# Fitting an antibody to a DUF2642 protein

How can one binder accommodate greasy side chains, polar groups and opposite charges crowded onto a few strands and a loop? That is the problem posed by this site on a DUF2642 domain-containing protein from Bacillales.

Target: MTQMGRVSNPYLYETLKMMIGQMIVVQTKKNIQQGHLTSILPDHIVIEINRTPFFIRMEEIVWVTLAIT

Starting antibody Fv: VH: QVQLQQSGPGLVKPSQTLSLTCGISGDPSILKQGPWNWLRQSPSRGLEWLGRTHYRSRWLNDYAVSMKSRITINPDTSRNQFSLQLNSVTPEDTAVYYCARWQEIYYDGREGIEYVWGRGTLVTVSS VL: QSVLTQPPSASGTPGQRVTISCSGSSSETAVAAWNWYQQVPGKPPKLLIYYNNKRHSGVSDRFSGSKSGTSASLAISGLQSEDEADYYCEALLVFQLELVFGGGTKLTVL

The predicted pose of the binder on its target:
């Protein structure tokens, strides 16, 4: 049984799952951050920038792209 | 690649403060680029991360939970260095102490890590 | 007691594949990506693997890293005598903002 049955943004969540382990660029409502996507939960993602974790709420994400490719 | 030069006394008496300094070669602005770490290694405790200082709009420090009550790490931009103070030392603080830089690099579609360690300073805590 | 647990020793013969494990010791500890280090006597640790499975520049492709659940593994294929060293895992404790190392594994090449 998965915990994803009530994901607030299921399309973004599924897309981000394919990016785990990659360096990504995330535009939030306030700023742009670049780091390694290390964790995804239904309500937030975690990126690491120089071994510092940043917890970014799904609802604060405007767009995401891969930084390397 | 930056070079790190450690300095400080090799012998400290119990209950005193251990003070070490890590000098950074190159451009003075580099101290504000990425985290600057202190670590130590001893036979009894192995390899331990002690803490770091890093600049994110202001100077921020992160310390190992076990060390928070005794540790201070200070950047010094005017001397292009950062320091470690460890208060109230005991013989269990005897170790080789290292400073180290971890900087993630992205260029030309590629990523890399600049991970540089100082040579180490043996500090013995003994009466 | 170490937050990250490694076997204290491992061994193999030249040409073999050896795996060194690392696991978190507390169910309340959230860990993020794993790094691996090699250390020969008298020198500081050398970065081998960062962010679970990425090889650092200049590291042989005989070294690989992987993550499974709350555990990580370093694999060394085609074992060589110069691989005899101490190996450390490292992880970020995300809620403590703390980097922690395993106790180290002494690898012996027989």
């Amino acid at each position: 049984m998965t915990q994803m049955g009530r994901v607030s943004n299921p399309y973004l969540y599924e897309t981000l799952k394919m990016m785990i382990g990659q360096m990504i660029v995330v535009q939030t409502k306030k700023n742009i951050q670049q780091g390694h996507l290390t964790s995804i939960l239904p309500d937030h993602i975690v990126i690491e920038i120089n071994r510092t974790p940043f917890f970014i709420r799904m609802e604060e994400i405007v767009w995401v792209t891969l930084a390397i490719t | 690649q930056v070079q790190l030069q450690q300095s400080g006394p090799g012998l400290v008496k119990p209950s005193q403060t251990l003070s070490l300094t890590c000098g950074i070669s190159g451009d003075p602005s580099i101290l504000k680029q990425g985290p600057w770490n202190w670590l130590r290694q001893s036979p009894s405790r192995g390899l331990e991360w002690l803490g770091r200082t890093h600049y994110r709009s202001r100077w921020l420090n992160d310390y190992a939970v076990s060390m928070k009550s005794r540790i201070t790490i200070n950047p010094d931009t005017s001397r292009n260095q950062f320091s470690l103070q460890l208060n109230s030392v005991t013989p269990e603080d005897t170790a080789v102490y290292y400073c180290a830089r971890w900087q993630e690099i992205y260029y030309d579609g590629r990523e890399g890590i600049e991970y540089v360690w100082g040579r180490g300073t043996l500090v013995t805590v003994s009466s | 007691q170490s937050v990250l647990t490694q076997p204290p020793s491992a061994s193999g013969t030249p040409g073999q594949r050896v795996t060194i494990s690392c696991s978190g010791s507390s169910s309340e500890t959230a860990v993020a990506a794993w790094n691996w280090y090699q250390q020969v006597p008298g020198k500081p640790p050398k970065l081998l693997i960062y962010y679970n499975n990425k090889r650092h520049s200049g590291v042989s492709d005989r070294f690989s890293g992987s993550k499974s659940g709350t555990s990580a593994s370093l694999a060394i294929s085609g074992l060589q005598s110069e691989d005899e060293a101490d190996y450390y895992c490292e992880a970020l404790l995300v809620f403590q903002l703390e980097l922690v190392f395993g106790g180290g594994t002494k690898l012996t090449v027989l």

Numbering is sequential along each chain. Every structure and binding verdict here is computed rather than measured. Each variant is compared with the current lead, initially the starting antibody.

## The flank near target Met23 and His36

Q: Heavy Tyr106 rests against target Met23 and Ala67, and light Leu92 against target Glu48, Arg51 and Pro53. Does changing heavy tyrosine 106 to histidine and light leucine 92 to aspartate compromise predicted recognition?

A: Yes, severely, and no reliable pose emerges. Aspartate may be repelled by Glu48, though neither substitution is tested alone.

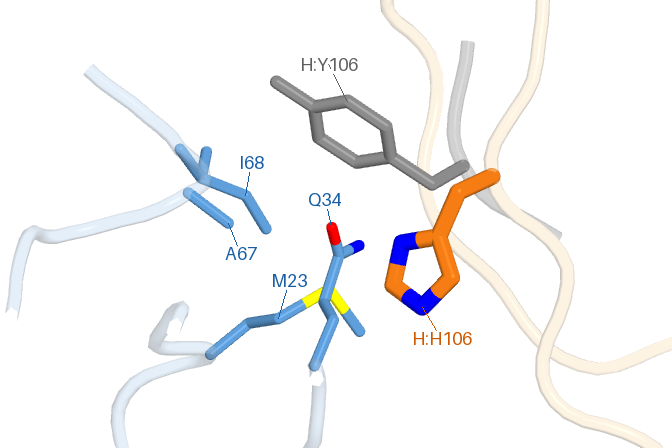
Heavy tyrosine 106 to histidine, overlaid on the earlier pose near target Met23 and Ala67, with the old side chain gray, the new orange and the target blue. Each close-up shows one of several predicted models, with close polar atoms joined by dashes; the text goes by what most predictions agree on, which may be fewer bonds.

Q: Light Tyr51 lies against target His36, Glu48 and Arg51. Would tyrosine 51 to leucine help or hurt the modelled interaction?

A: Neither, really. Leucine reaches only His36, and light Lys54 loses its hydrogen bond there. New contacts from heavy Glu104 and light Val31 may compensate.

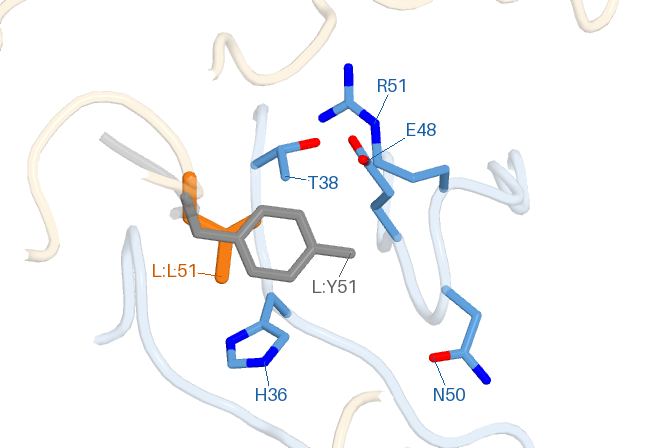
Light tyrosine 51 to leucine, near target His36, Glu48 and Arg51.

Q: Heavy Tyr106 touches target Met23 and Ala67, while heavy Glu111 hydrogen-bonds to target His36. With tyrosine 106 to isoleucine and glutamate 111 to alanine, is predicted binding tighter or looser?

A: Neither; it is about the same. Both new residues touch Met23, and isoleucine also meets target Ala67 and Ile68. Nonpolar contact may offset the lost bonding to His36.

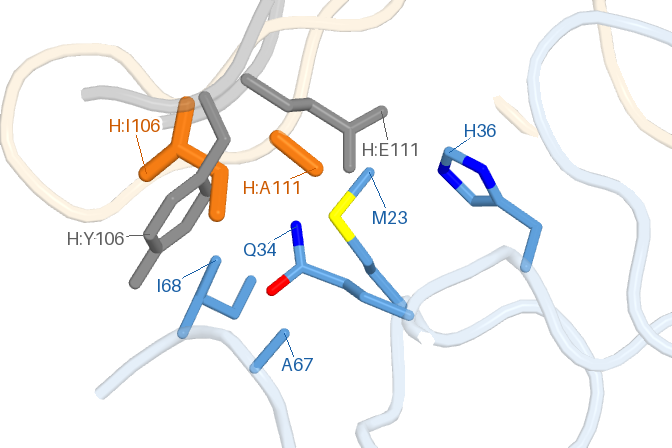
Heavy tyrosine 106 to isoleucine and glutamate 111 to alanine, near target Met23, His36 and Ile68.

## The Asn50–Arg51 loop and its surroundings

Q: Light Leu99 leans on target Arg51. Does leucine 99 to valine confer improved recognition in the model?

A: No; recognition is unaffected. The shorter valine only grazes Arg51, suggesting that close contact here is dispensable.

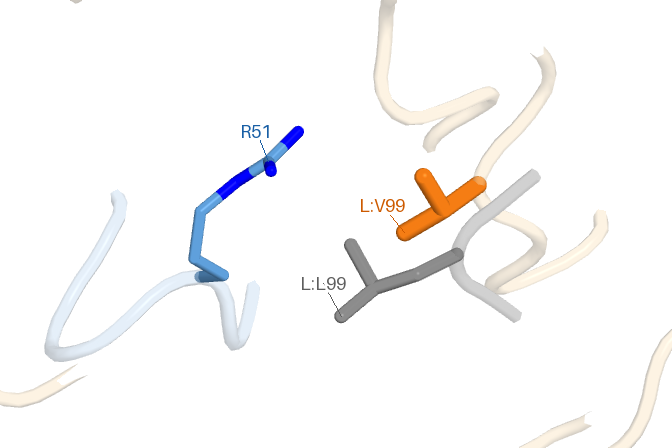
Light leucine 99 to valine, beside target Arg51.

Q: Heavy Glu104 hydrogen-bonds to target Asn50 through both side chain and backbone, and light Tyr51 contacts target His36, Glu48 and Arg51. Do heavy glutamate 104 to serine and light tyrosine 51 to phenylalanine compromise predicted recognition?

A: Yes, greatly, leaving no trustworthy pose. Since light position 51 tolerates leucine, suspicion falls on serine, which may be too short to replace glutamate. The pairing leaves this unproven.

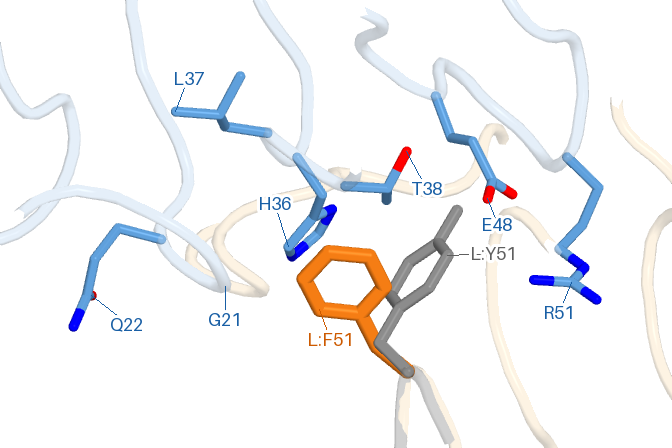
Light tyrosine 51 to phenylalanine, overlaid on the earlier pose near target His36, Glu48 and Arg51.

## The heavy CDR3 edge

Q: Heavy Tyr106 meets target Met23 and Ala67, and light Lys54 hydrogen-bonds to target His36. Would heavy tyrosine 106 to isoleucine with light lysine 54 to arginine help or hurt?

A: Neither, by prediction. Isoleucine contacts target Met23 and Gln34, while arginine bonds to the backbone of target Gly21, apparently an even trade.

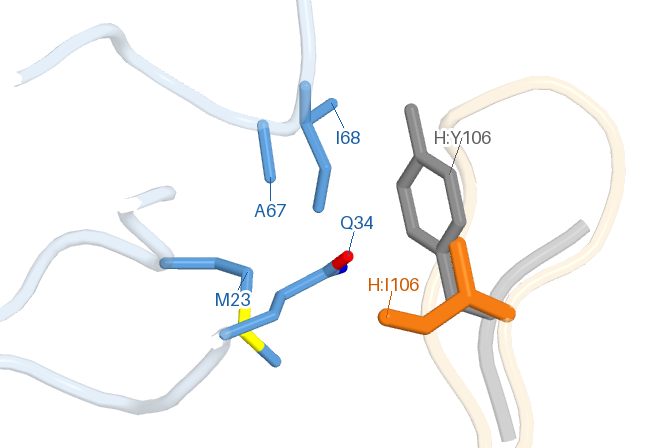
Heavy tyrosine 106 to isoleucine, near target Met23 and Gln34.

Q: If heavy tyrosine 106, against target Met23 and Ala67, alone becomes arginine, is the variant expected to bind more tightly or more loosely?

A: It binds about as well in the model. Arginine merely brushes target Gln34, and heavy Glu111 now touches Met23. The ring seems to contribute little.

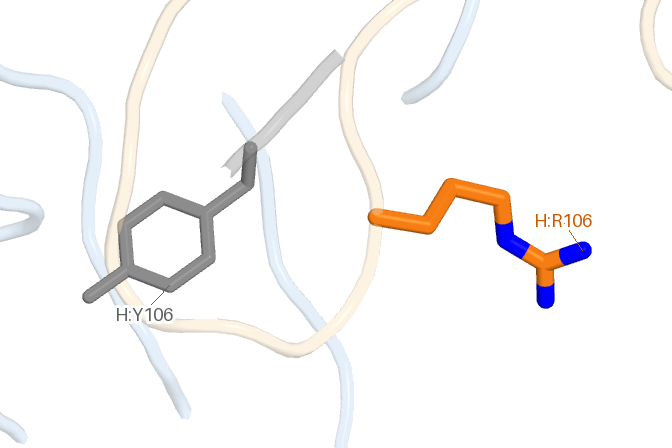
Heavy tyrosine 106 to arginine, with the old binder overlaid on the new pose and no target residue close enough to draw.

## From target Asn50 to Pro53

Q: Light Leu97 sits against target Pro53. Does leucine 97 to asparagine confer improved predicted recognition?

A: Yes, and this variant becomes the current lead. Asparagine keeps the Pro53 contact, and heavy Arg52 gains contact with target Thr52. The loops may settle better, although the contacts do not show why.

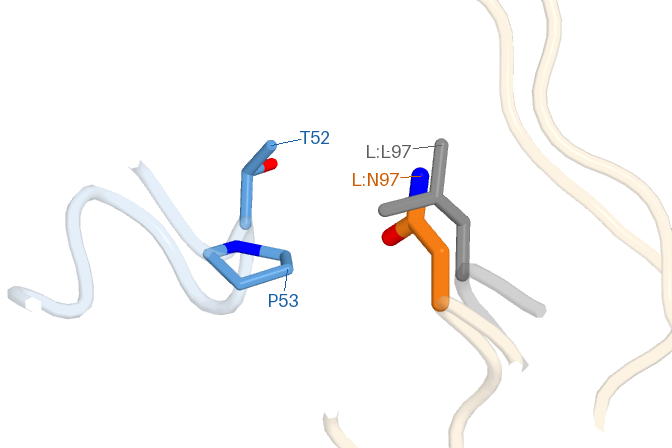
Light leucine 97 to asparagine, near target Thr52 and Pro53.

Q: Heavy Pro35 touches target Asn50, and heavy Tyr106 now meets target Met23 and Gln34. Do proline 35 to tyrosine and tyrosine 106 to isoleucine compromise modelled recognition?

A: Yes, badly, and no dependable pose is found. Isoleucine is tolerated in earlier pairings, so the likelier cause is a bulky tyrosine crowding Asn50.

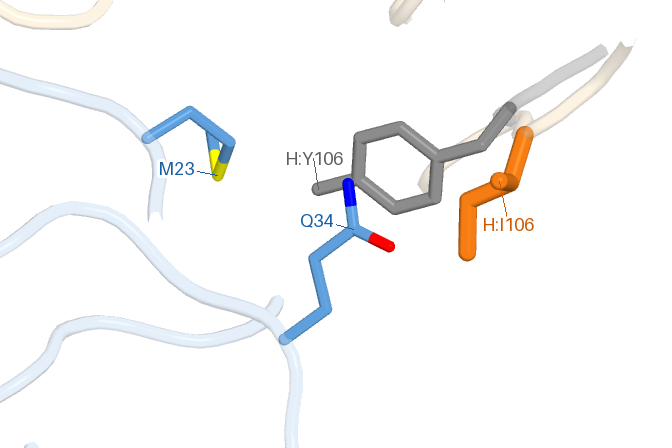
Heavy tyrosine 106 to isoleucine, overlaid on the earlier pose near target Met23 and Gln34.

Q: Light Glu90 forms a salt bridge with target Arg51 at the start but only skims it in the current lead. Would glutamate 90 to tryptophan help or hurt?

A: It is predicted to hurt greatly, with no credible pose. Tryptophan removes a complementary charge and probably crowds the space around Arg51.

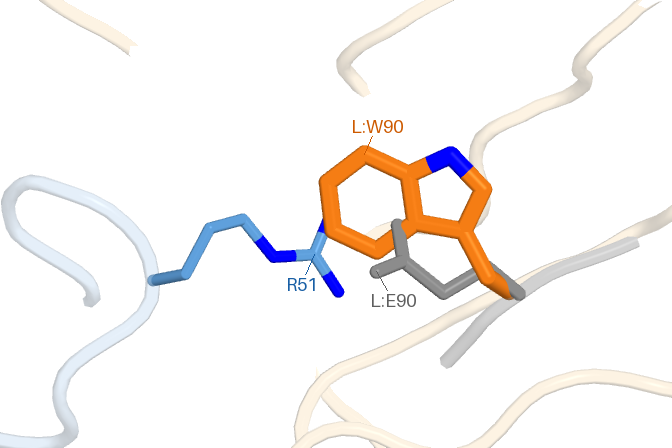
Light glutamate 90 to tryptophan, overlaid on the earlier pose beside target Arg51.

Q: Heavy Glu104 hydrogen-bonds to target Asn50, and light Ala91 lies at the fringe of target Arg51. Do heavy glutamate 104 to threonine and light alanine 91 to tryptophan make predicted binding tighter or looser?

A: Far looser, with no reliable pose. Threonine, like serine, may fall short of Asn50's backbone, but tryptophan's bulk could equally be responsible.

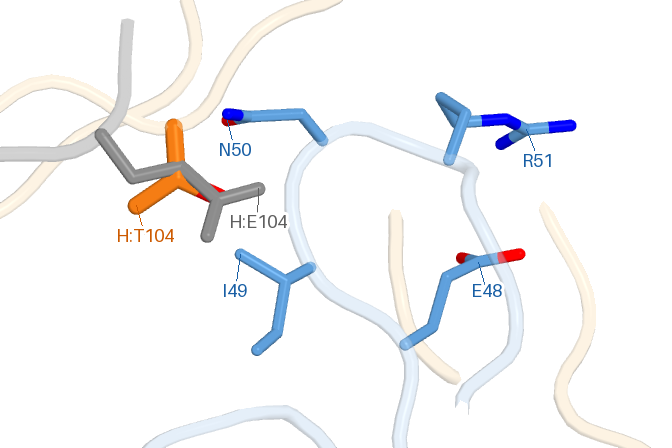
Heavy glutamate 104 to threonine, near target Asn50 and Arg51.

## The strands facing the light chain

Q: Light Ala32 rests on target Thr38. Does alanine 32 to glycine confer improved recognition in the model?

A: Yes, and it joins Asn97 in the current lead. Glycine only grazes target Glu48, but light Tyr51 gains a hydrogen bond to the backbone of target Arg51. A more flexible loop may allow a better fit.

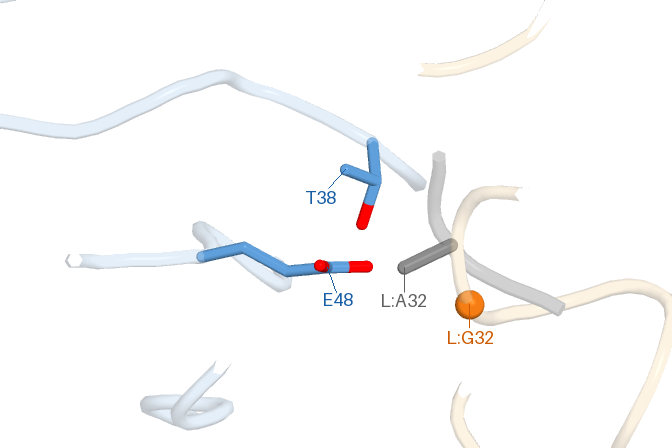
Light alanine 32 to glycine, near target Thr38 and Glu48.

Q: Heavy Glu111 hydrogen-bonds to target His36. Light Val31 touches target Val46 and bonds through its backbone to target Thr38 and Ser39. Do heavy glutamate 111 to aspartate and light valine 31 to isoleucine compromise predicted recognition?

A: No, recognition is unaffected. These contacts persist, as suits such conservative substitutions, and aspartate also touches target Met23.

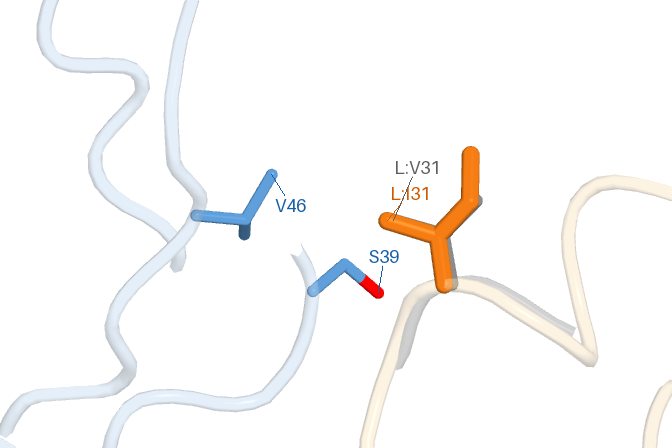
Light valine 31 to isoleucine, near target Ser39 and Val46.

Q: Heavy Asp108 has no consistent target contact, and light Phe95 lies against target Phe55. Would heavy aspartate 108 to glycine with light phenylalanine 95 to tyrosine help or hurt?

A: Help, the model predicts, and both enter the current lead. Tyrosine preserves the aromatic contact, while glycine remains out of steady contact. The contacts neither explain the gain nor assign it to either substitution.

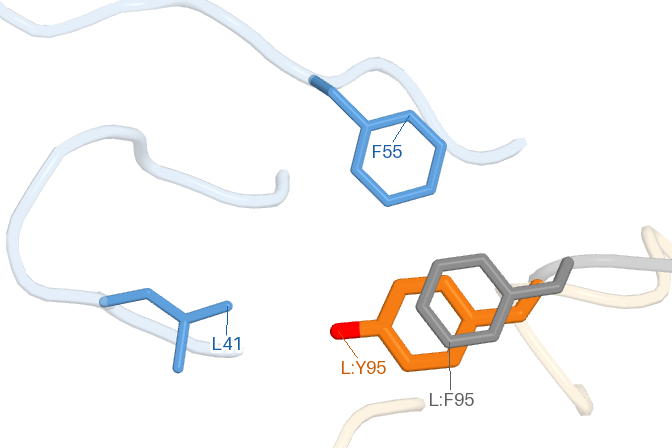
Light phenylalanine 95 to tyrosine, near target Leu41 and Phe55.

Q: Light Thr29 makes no lasting target contact, and the backbone of light Ala33 bonds to target Glu48 and Arg51. With threonine 29 to serine and alanine 33 to serine, is predicted binding tighter or looser?

A: Tighter, and both are carried forward. Ser33 adds side-chain hydrogen bonds to Glu48 and Arg51, while Ser29 brushes target Ser39 and Leu41. The new bonds plausibly outweigh those lost by heavy Glu111 and light Val31, though neither serine is tested alone.

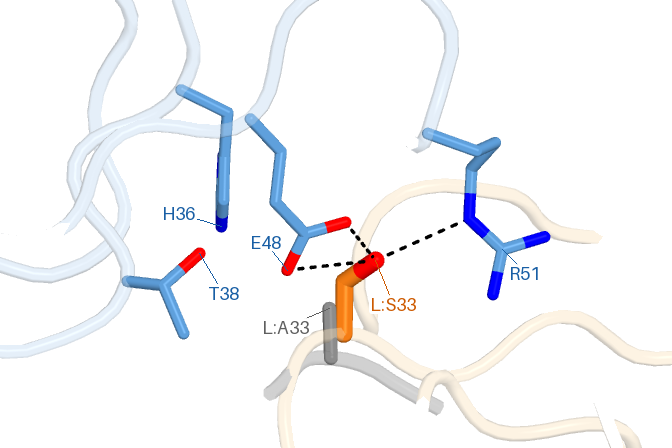
Light alanine 33 to serine, near target Glu48 and Arg51.

## The heavy chain's outer contacts

Q: Heavy Arg56 lies against target Phe54, and heavy Tyr106 against target Met23 and Gln34. Do arginine 56 to phenylalanine and tyrosine 106 to aspartate confer improved predicted recognition?

A: No; recognition is unaffected, and the current lead stands. Phenylalanine contacts target Ile49 and Phe54, and heavy His54 bonds to target Thr52, perhaps balancing aspartate's lack of steady contact.

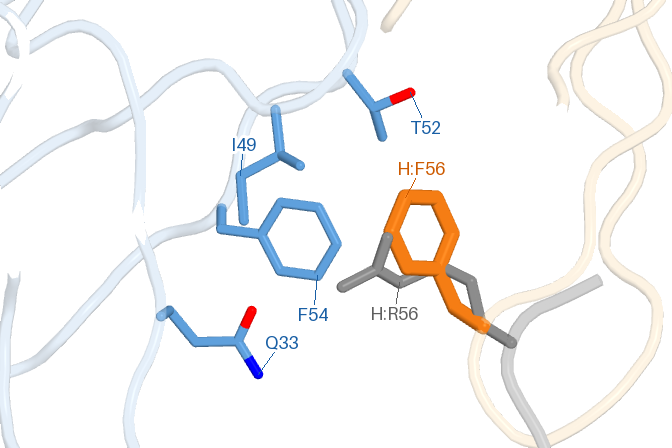
Heavy arginine 56 to phenylalanine, near target Ile49 and Phe54.

## What this target wants

The best design, predicted to bind far better than the start, carries heavy Gly108 and light Ser29, Gly32, Ser33, Tyr95 and Asn97.

Final antibody: VH: QVQLQQSGPGLVKPSQTLSLTCGISGDPSILKQGPWNWLRQSPSRGLEWLGRTHYRSRWLNDYAVSMKSRITINPDTSRNQFSLQLNSVTPEDTAVYYCARWQEIYYGGREGIEYVWGRGTLVTVSS VL: QSVLTQPPSASGTPGQRVTISCSGSSSESAVGSWNWYQQVPGKPPKLLIYYNNKRHSGVSDRFSGSKSGTSASLAISGLQSEDEADYYCEALLVYQNELVFGGGTKLTVL

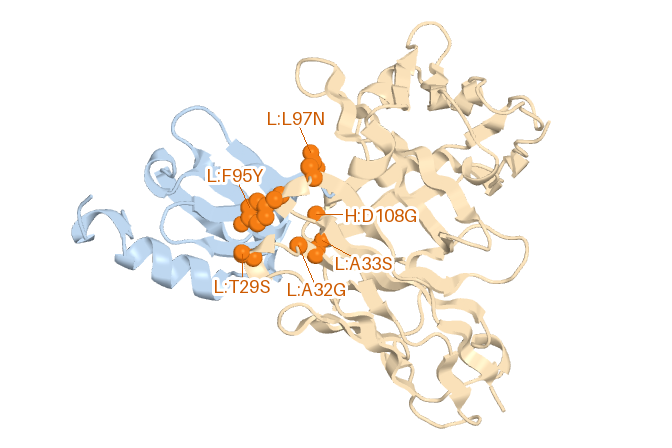
The final complex, with the target pale blue, the binder pale orange and side chains that differ from the start as orange spheres.

The predictions favor a close polar fit around target Glu48, Asn50 and Arg51. Heavy Glu104 bonds to Asn50, with heavy Pro35 and Trp102 alongside, and heavy Arg52 bonds to target Arg51 and Thr52. Light Glu90 supplies a countercharge for Arg51, and light Ser33 offers a small hydroxyl to Glu48 and Arg51, next to a flexible Gly32.

Along the neighboring strand, they favor light Leu92 and Asn97 against target Pro53, and an aromatic ring at light 95 against target Phe55. Heavy 106 and 111 are comparatively forgiving.

They disfavor tryptophan at light 90. With less certainty, because the substitutions come in pairs, they also argue against large rings at heavy 35 or light 91, a short side chain at heavy 104, and an acid at light 92.